# Fitting a nanobody to a Streptomyces barstar-domain protein

How does a binder grip a surface where aromatic and aliphatic side chains lie among acids and bases? Covering nonpolar patches releases water, but a polar group buried along the way needs a new partner. This site, on a barstar (barnase inhibitor) domain-containing protein from Streptomyces, poses both problems at once. All structures and binding effects here are model predictions, not experimental findings.

Target sequence: MQLPRYALAAYDPERSPYDDIWALCADAEQLFADQLPDEGATPDELVEPPVRLIGCSARGALRDALDAGGSDLGHGRVLRLGSMGQTLQYAVEGEVVAWIPSARGRGLVDLALDPWTVRPPRAAREVWETWWCGRPEERNGWARHGTAGRAHWLGVARVNGRRRSPDAGPGVSYHLDGRHITDEPAFYCALGEALNGPAGYFGRDLETLSECLRGGFGALAPFTLVWHDAHIARTCLGVTPRTDGRPPSFEELLDFVLRAGVEVVLA

Starting nanobody: QVQLVESGGGLVQAGGSLRLSCAASGITISGYVLAWYRQDPGKQRALVARISYRGKAVYDDSVKGRFTISRDNAKNTVHLQMNSLKPEDTAVYYCNAYYPTLEDNYWGQGTQVTVSS

The two are predicted to dock like this:
Amino acid sequence: MQLPRYALAAYDPERSPYDDIWALCADAEQLFADQLPDEGATPDELVEPPVRLIGCSARGALRDALDAGGSDLGHGRVLRLGSMGQTLQYAVEGEVVAWIPSARGRGLVDLALDPWTVRPPRAAREVWETWWCGRPEERNGWARHGTAGRAHWLGVARVNGRRRSPDAGPGVSYHLDGRHITDEPAFYCALGEALNGPAGYFGRDLETLSECLRGGFGALAPFTLVWHDAHIARTCLGVTPRTDGRPPSFEELLDFVLRAGVEVVLA
Amino acid sequence: QVQLVESGGGLVQAGGSLRLSCAASGITISGYVLAWYRQDPGKQRALVARISYRGKAVYDDSVKGRFTISRDNAKNTVHLQMNSLKPEDTAVYYCNAYYPTLEDNYWGQGTQVTVSS
Repeated sequence: MQLPRYALAAYDPERSPYDDIWALCADAEQLFADQLPDEGATPDELVEPPVRLIGCSARGALRDALDAGGSDLGHGRVLRLGSMGQTLQYAVEGEVVAWIPSARGRGLVDLALDPWTVRPPRAAREVWETWWCGRPEERNGWARHGTAGRAHWLGVARVNGRRRSPDAGPGVSYHLDGRHITDEPAFYCALGEALNGPAGYFGRDLETLSECLRGGFGALAPFTLVWHDAHIARTCLGVTPRTDGRPPSFEELLDFVLRAGVEVVLA
Repeated sequence: QVQLVESGGGLVQAGGSLRLSCAASGITISGYVLAWYRQDPGKQRALVARISYRGKAVYDDSVKGRFTISRDNAKNTVHLQMNSLKPEDTAVYYCNAYYPTLEDNYWGQGTQVTVSS
């Protein structure tokens, strides 16, 4: 029997997804999309196929609704799972609009979910497969992914990544491997690993980095970053525009960390 | 930096209308789920209306038929048209933008709506 790769949880912004699990599902179809709809598209041109959750063991309120034959099955969040049942990342949320008996087994159902959020890119799937059997044990596993995959790596690592507890005290020197720092997500992936070890996490943008520097995420400032191969980041950061701005340049990022009490040695 | 800035709140008589607006900067809202929440003193924020990235909307039962959420991706704004206002609609209203897979969850500072009898 295939281990479930997805869970469907009730949407409740005040509760943990684990408090209201509606189904454990073997697989998903039509989950991924690499492009947003064109801004000029009409509502008819924005019709997309539903996400299909396959081989679902329904429980709780969803089981009751299915048994009653209702057409309003609720609004839920699709979670991607690791092999031990841990949540790796939220995938998509939306309304459960239909069901059929599943070919995967008696008592299982396939569910159709009308997405409310942008569907994850295929790059996210590659990251989820990397984390399937547990937290990666080698450094730089994120580096083979493109910018979108690295951003999703950080999302997975925030909850599932390595983190020292208690924090390492101030005054430590950490070695930042700059060989793969070709975009902003790569800087944070490498930083998390420098401070917390393989698959470690220490922020995903300047705001969350500031939060991490206040403690609780594995290292206390002040500390020293020995930035190896920093020329790669100097060349690559800040040159690719984002939709409504640009990521920080190497100099802007360096200035931020220096002002936050982090010493930097360029090597 | 990401900012959501609400406007359009104020004092209005029961039965009147207001249109709340929320302007986003630092993000492009087209991929986000957008929402309006309200907060009463001493309580957690409660959902008033949500609109999907594709324009589908849901509403709290207390406001169905009276409030309309809309989005304008070209202007990077979300709105709440509030008609047939009642004194119980008095609250601070917050704009929210949410993108689940990256766990982006942004809030405005809130705008006061006061409905007098």

Numbering runs sequentially along each chain, without an antibody scheme. Each variant is compared with the parent sequence, the best design up to that point.

## 1. T101Q

Problem: After T101Q in CDR3, how well does the nanobody bind?

Solution: Probably better than before, by prediction. Binder Thr101 touches target His152 and makes a backbone hydrogen bond to Gln89. Gln101 keeps that bond, rests against target Ala91, and adds hydrogen bonds to the backbones of Ala91 and Val118. Its longer amide side chain seems to reach partners that threonine cannot. T101Q is carried forward.

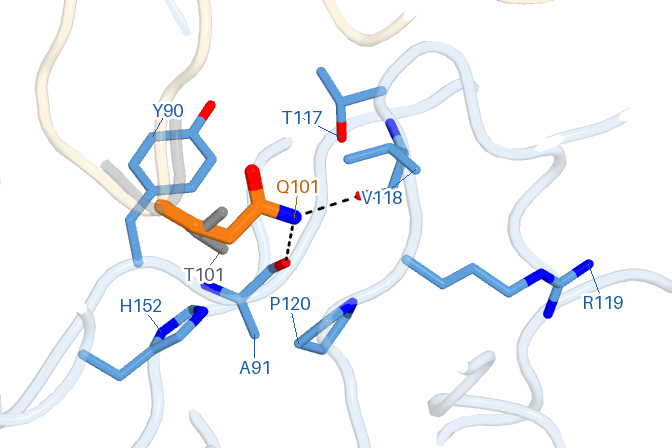
T101Q, with the old side chain gray, the new one orange, and target residues including Ala91, Val118 and His152 blue. In every panel, a dashed line is a polar contact in that particular model; the text counts only contacts that most of the models share.

## 2. S52G/Y98N/Y99R

Problem: Does S52G/Y98N/Y99R improve on the parent sequence?

Solution: No, predicted binding is on par. In CDR2, Gly52 gives up most of serine's contact with target Trp116. In CDR3, Asn98 loses tyrosine's already faint contacts, and Arg99 only grazes target Val118, where Tyr99 rests. These contacts may matter little, although combined replacements can mask one another. None is kept.

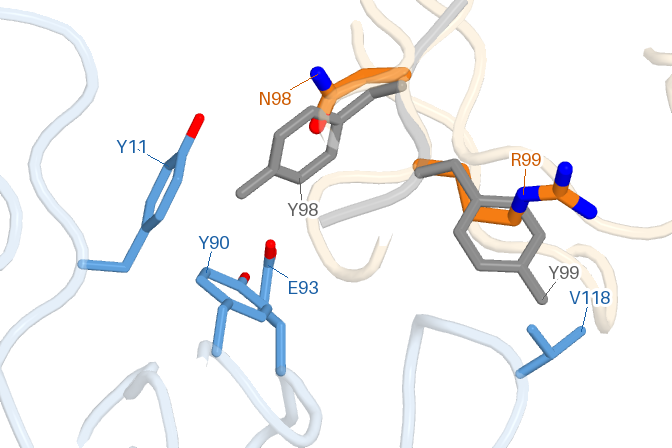
Y98N/Y99R with target Tyr11, Tyr90, Glu93 and Val118.

## 3. P100F

Problem: What verdict would you give P100F in CDR3?

Solution: Neutral; computed binding is flat. Binder Pro100 lies against target Tyr90 and Thr117. Phe100 also reaches Arg77, Ala91, Val92 and Glu93, all on target strands. Covering more surface evidently does not guarantee a gain, and the parent sequence stands.

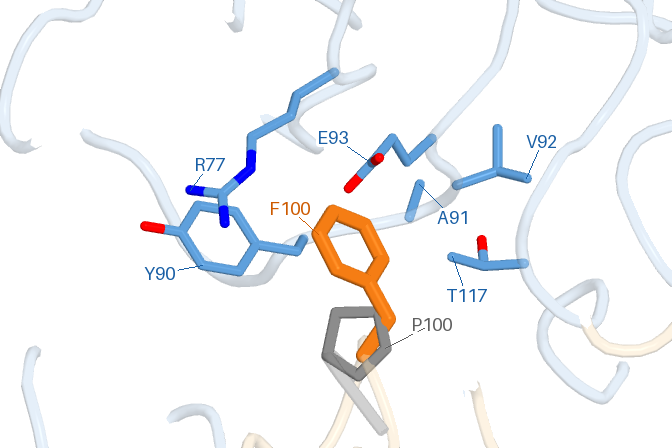
P100F with target Arg77, Tyr90 through Glu93, and Thr117.

## 4. Y53R

Problem: Is Y53R in CDR2 a stronger binder, a weaker one, or no change?

Solution: A weaker binder, in the prediction. Binder Tyr53 nestles among target Pro37, Trp116, Thr117 and Val118 and hydrogen-bonds to Glu48. Arg53 keeps those neighbours, forms a salt bridge with Glu48 and bonds to the Thr117 backbone. Stripping water from a charge in these largely nonpolar surroundings may cost more than the new bonds return. Tyr53 stays.

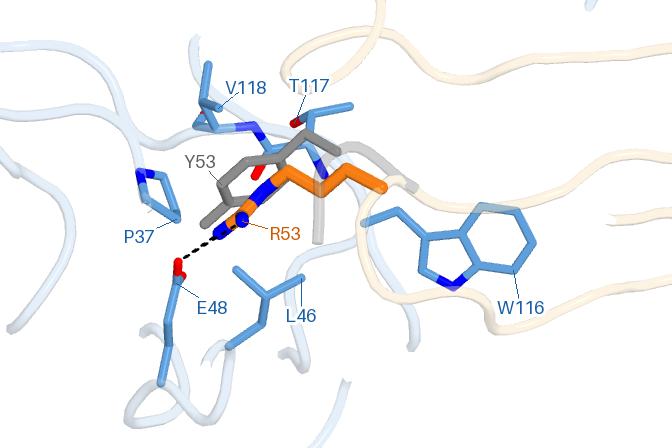
Y53R with target Pro37, Glu48, Trp116, Thr117 and Val118.

## 5. P100I

Problem: How well does the nanobody bind after P100I?

Solution: Far better than before, the model predicts. Binder Ile100 retains proline's contacts with target Tyr90 and Thr117 and adds Arg77, Val92 and Glu93. Nearby, binder Gln101 meets target Pro120, and binder Glu103 meets Tyr90. Phenylalanine makes nearly the same contacts, so these alone do not explain the gain; a compact, branched shape may simply fit better. P100I joins the parent sequence.

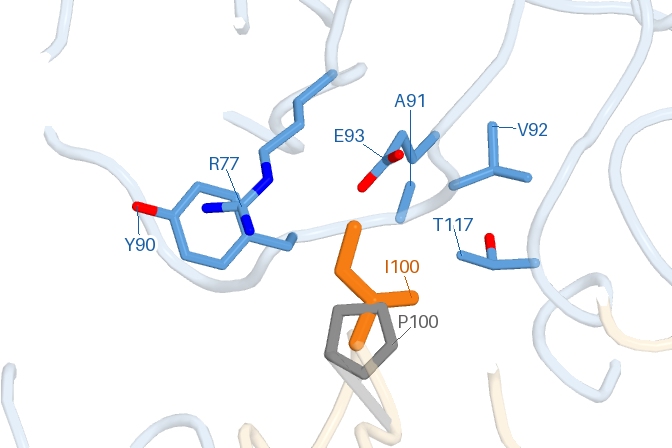
P100I with target Arg77, Tyr90 through Glu93, and Thr117.

## 6. S30R

Problem: Is S30R in CDR1 an improvement?

Solution: No, binding is expected to be about level. Binder Ser30 only brushes target Pro37. Arg30 lies along Leu36 and Asp38, hydrogen-bonds to the Leu36 and Pro37 backbones, and forms a salt bridge with Glu39. Competition from water and the cost of ordering a flexible side chain may cancel the benefit. The parent sequence is unchanged.

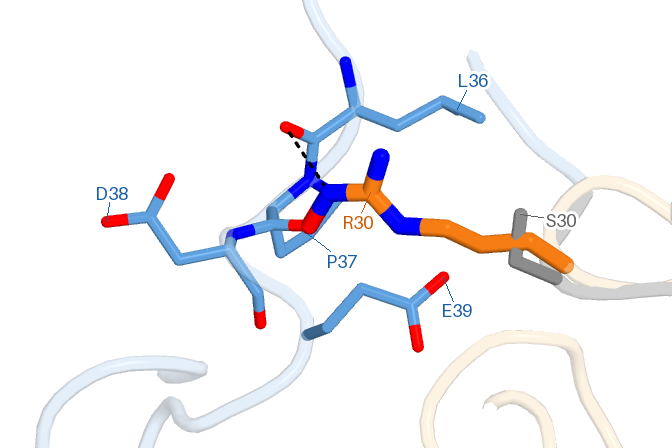
S30R with the target loop from Leu36 to Glu39.

## 7. Q101S

Problem: How would you judge Q101S?

Solution: Unfavourable; predicted binding goes down. Binder Ser101 retains only the backbone bond to target Gln89. Glutamine's bonds to Ala91 and Val118 vanish, along with its contacts with Pro120 and His152. Serine and threonine both trail glutamine, which suggests that polarity needs reach here. Gln101 stays.

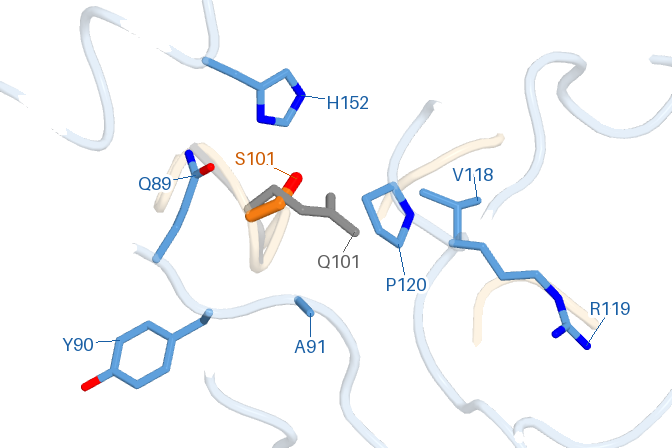
Q101S with target Gln89, Ala91, Val118, Pro120 and His152.

## 8. G26R

Problem: Where does G26R in CDR1 belong: stronger, weaker or unchanged?

Solution: Unchanged, as modelled. Binder Gly26 skims target Asp244 and Gly245, and Arg26 merely extends that glancing contact to Arg246. No salt bridge forms with the aspartate, so the position appears too peripheral to contribute. The replacement is dropped.

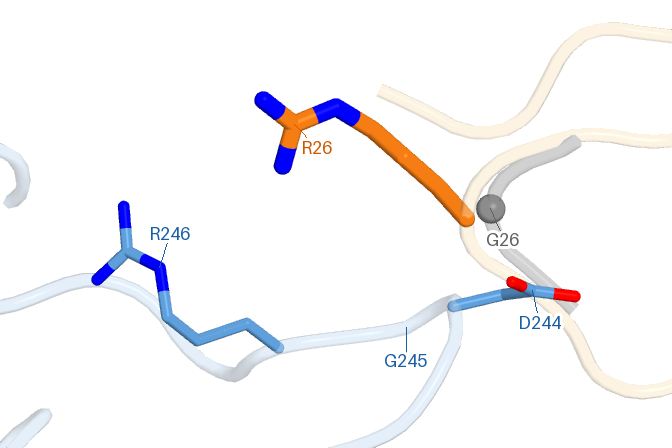
G26R with target Asp244, Gly245 and Arg246.

## 9. R50L

Problem: After R50L in CDR2, how well does the nanobody bind?

Solution: Probably less well, by prediction. Binder Arg50 touches target Pro13 and Trp116 and forms a salt bridge with Glu93. Leu50 keeps only Trp116, while binder Lys56 loses its own contact with that ring. Leaving Glu93 without its charged partner is a plausible cause. Arg50 stays.

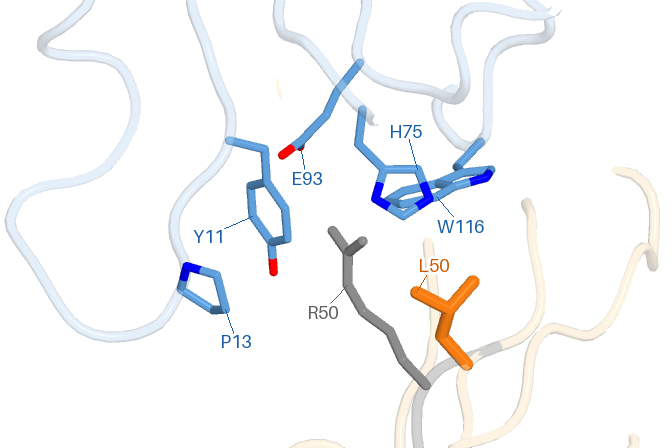
R50L with target Pro13, Glu93 and Trp116.

## 10. S52T

Problem: Does S52T improve on the parent sequence?

Solution: No, it is a predicted step backward. Both serine and threonine touch target Trp116, but with Thr52 the nanobody sits differently. Despite new contacts elsewhere, binder Arg50 loses its salt bridge to Glu93, Val33 leaves Trp116, and Tyr53 loses its backbone bond to Trp116. Branching so near the backbone may crowd this spot. Ser52 stays.

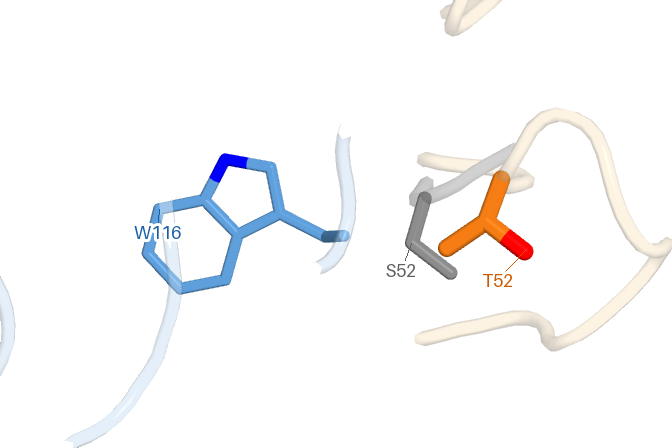
S52T beside target Trp116.

## 11. Y53L

Problem: What verdict does Y53L deserve?

Solution: Neutral; modelled binding holds steady. Binder Leu53 gives up tyrosine's hydrogen bond to target Glu48 and its packing against Trp116. It keeps Pro37, Thr117, Val118 and the backbone bond to Trp116. Taken with arginine's result, this suggests that uncharged bulk matters more here than bonding to Glu48. The parent sequence keeps Tyr53.

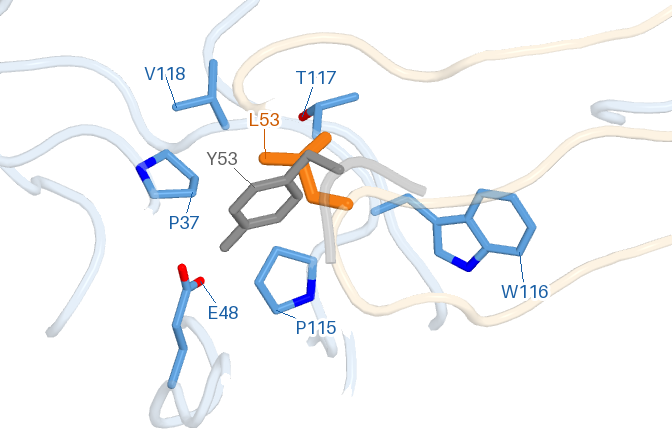
Y53L with target Pro37, Glu48, Trp116, Thr117 and Val118.

## 12. V33F/I51N/Y98L

Problem: Sort V33F/I51N/Y98L: stronger binder, weaker binder or no change?

Solution: A far weaker binder, the model predicts. In CDR1, Phe33 touches target Trp116 and Thr117 as valine does. Binder Asn51 loses isoleucine's faint contact with Trp116, and Leu98 trades a hydrogen bond to target Arg77 for contact with Thr117. The nanobody moves, and its Arg50 switches from target Glu93 to Glu95, which binder Lys56 lets go. Crowding at 33 or disturbed core packing at 51 could be responsible, but no replacement is isolated. All are discarded.

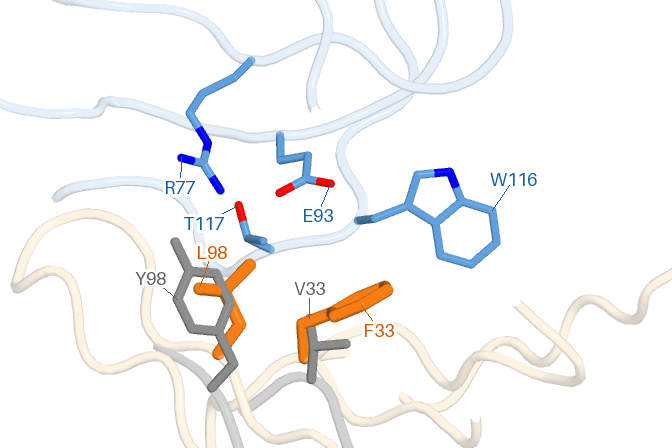
V33F/Y98L with target Arg77, Glu93, Trp116 and Thr117.

## 13. R50Y

Problem: How well does the nanobody bind after R50Y?

Solution: Less well, as computed. Binder Tyr50 keeps arginine's contact with target Trp116 but loses Pro13 and the Glu93 salt bridge, while binder Ile100 slips off target Arg77. Binder Tyr98 now hydrogen-bonds to Glu93, apparently a poor substitute for a positive charge. Arg50 stays.

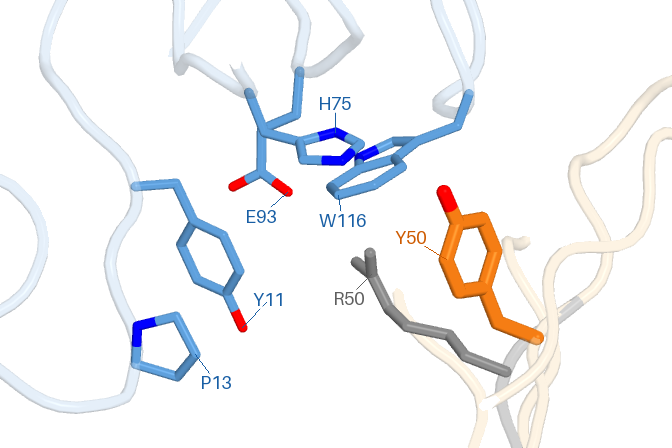
R50Y with target Pro13, Glu93 and Trp116.

## 14. S30R/S52N/V58E

Problem: Is S30R/S52N/V58E an improvement?

Solution: Yes, a predicted improvement. Binder Arg30 again pairs with target Glu39. Asn52 keeps serine's contact with Trp116 and adds a hydrogen bond to its backbone, although binder Tyr53 loses its own. In CDR2, Glu58 keeps valine's contact with Trp116 and hydrogen-bonds to target His75, as binder Arg50 now does too, but it lies near the like-charged target Glu95. Since S30R alone is neutral, the gain may come from the CDR2 replacements or from the combination. All three are carried forward.

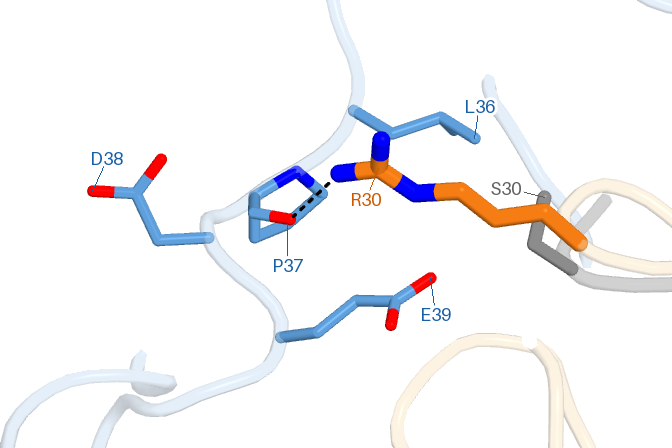
S30R with target Leu36, Pro37, Asp38 and Glu39.

## 15. G31R/R50W/Y98H

Problem: What is your verdict on G31R/R50W/Y98H?

Solution: Unfavourable; expected binding falls. In CDR1, Arg31 leans on target Leu36, which glycine only grazes, while binder His98 remains as marginal as tyrosine. Binder Trp50 contacts target Tyr11, His75 and Trp116 but lacks arginine's bonds to His75 and Glu93. That loss fits the other results at 50, though the replacements cannot be separated. None is kept.

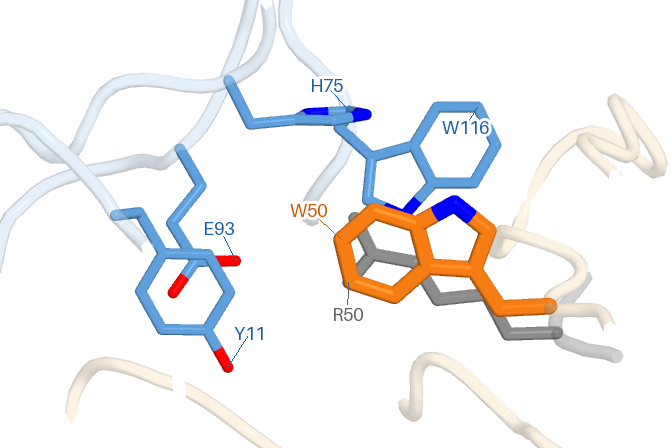
R50W with target Tyr11, His75, Glu93 and Trp116.

## What this target wants

The best design carries S30R/S52N/V58E/P100I/Q101 chemistry in place of the starting residues, with glutamine supplied by T101Q. It is predicted to bind far better than the starting nanobody, with a confidently modelled interface.

Final nanobody: QVQLVESGGGLVQAGGSLRLSCAASGITIRGYVLAWYRQDPGKQRALVARINYRGKAEYDDSVKGRFTISRDNAKNTVHLQMNSLKPEDTAVYYCNAYYIQLEDNYWGQGTQVTVSS

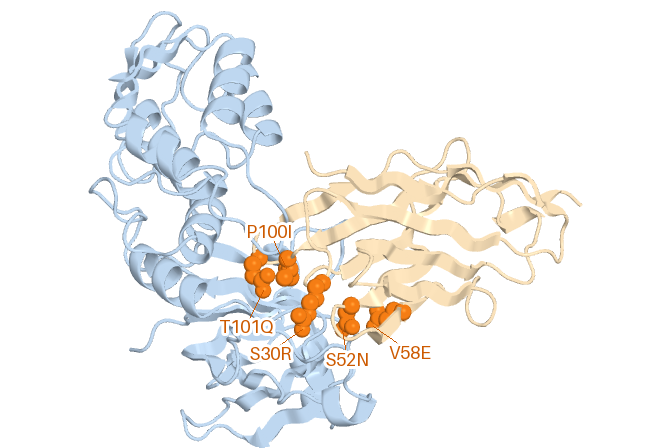
The final complex, with the target pale blue, the binder pale orange, and side chains that differ from the start as orange spheres.

In CDR3, the predictions favour branched, hydrophobic isoleucine at 100, against the target strand around Tyr90, and glutamine at 101, long enough to reach target backbone. Binder Leu102 touches target Ala151 and His152, while binder Glu103 and Asp104 pair with target Arg158 and Arg204, respectively; these positions remain untested.

CDR2 gathers around target Trp116. Here the predictions favour arginine at 50 to meet target Glu93, and uncharged bulk, tyrosine or leucine, at 53. Binder Arg54 and Lys56, also untested, pair with target Asp114. Binder Asn52 and Glu58 are supported only in combination with Arg30.

The predictions argue against removing the charge at 50, adding one at 53, threonine at 52, a short side chain at 101, and V33F/I51N/Y98L as a set. Arginine alone at 26 or 30 brings no expected gain: extra contacts seem to pay only when shape and chemistry suit the spot.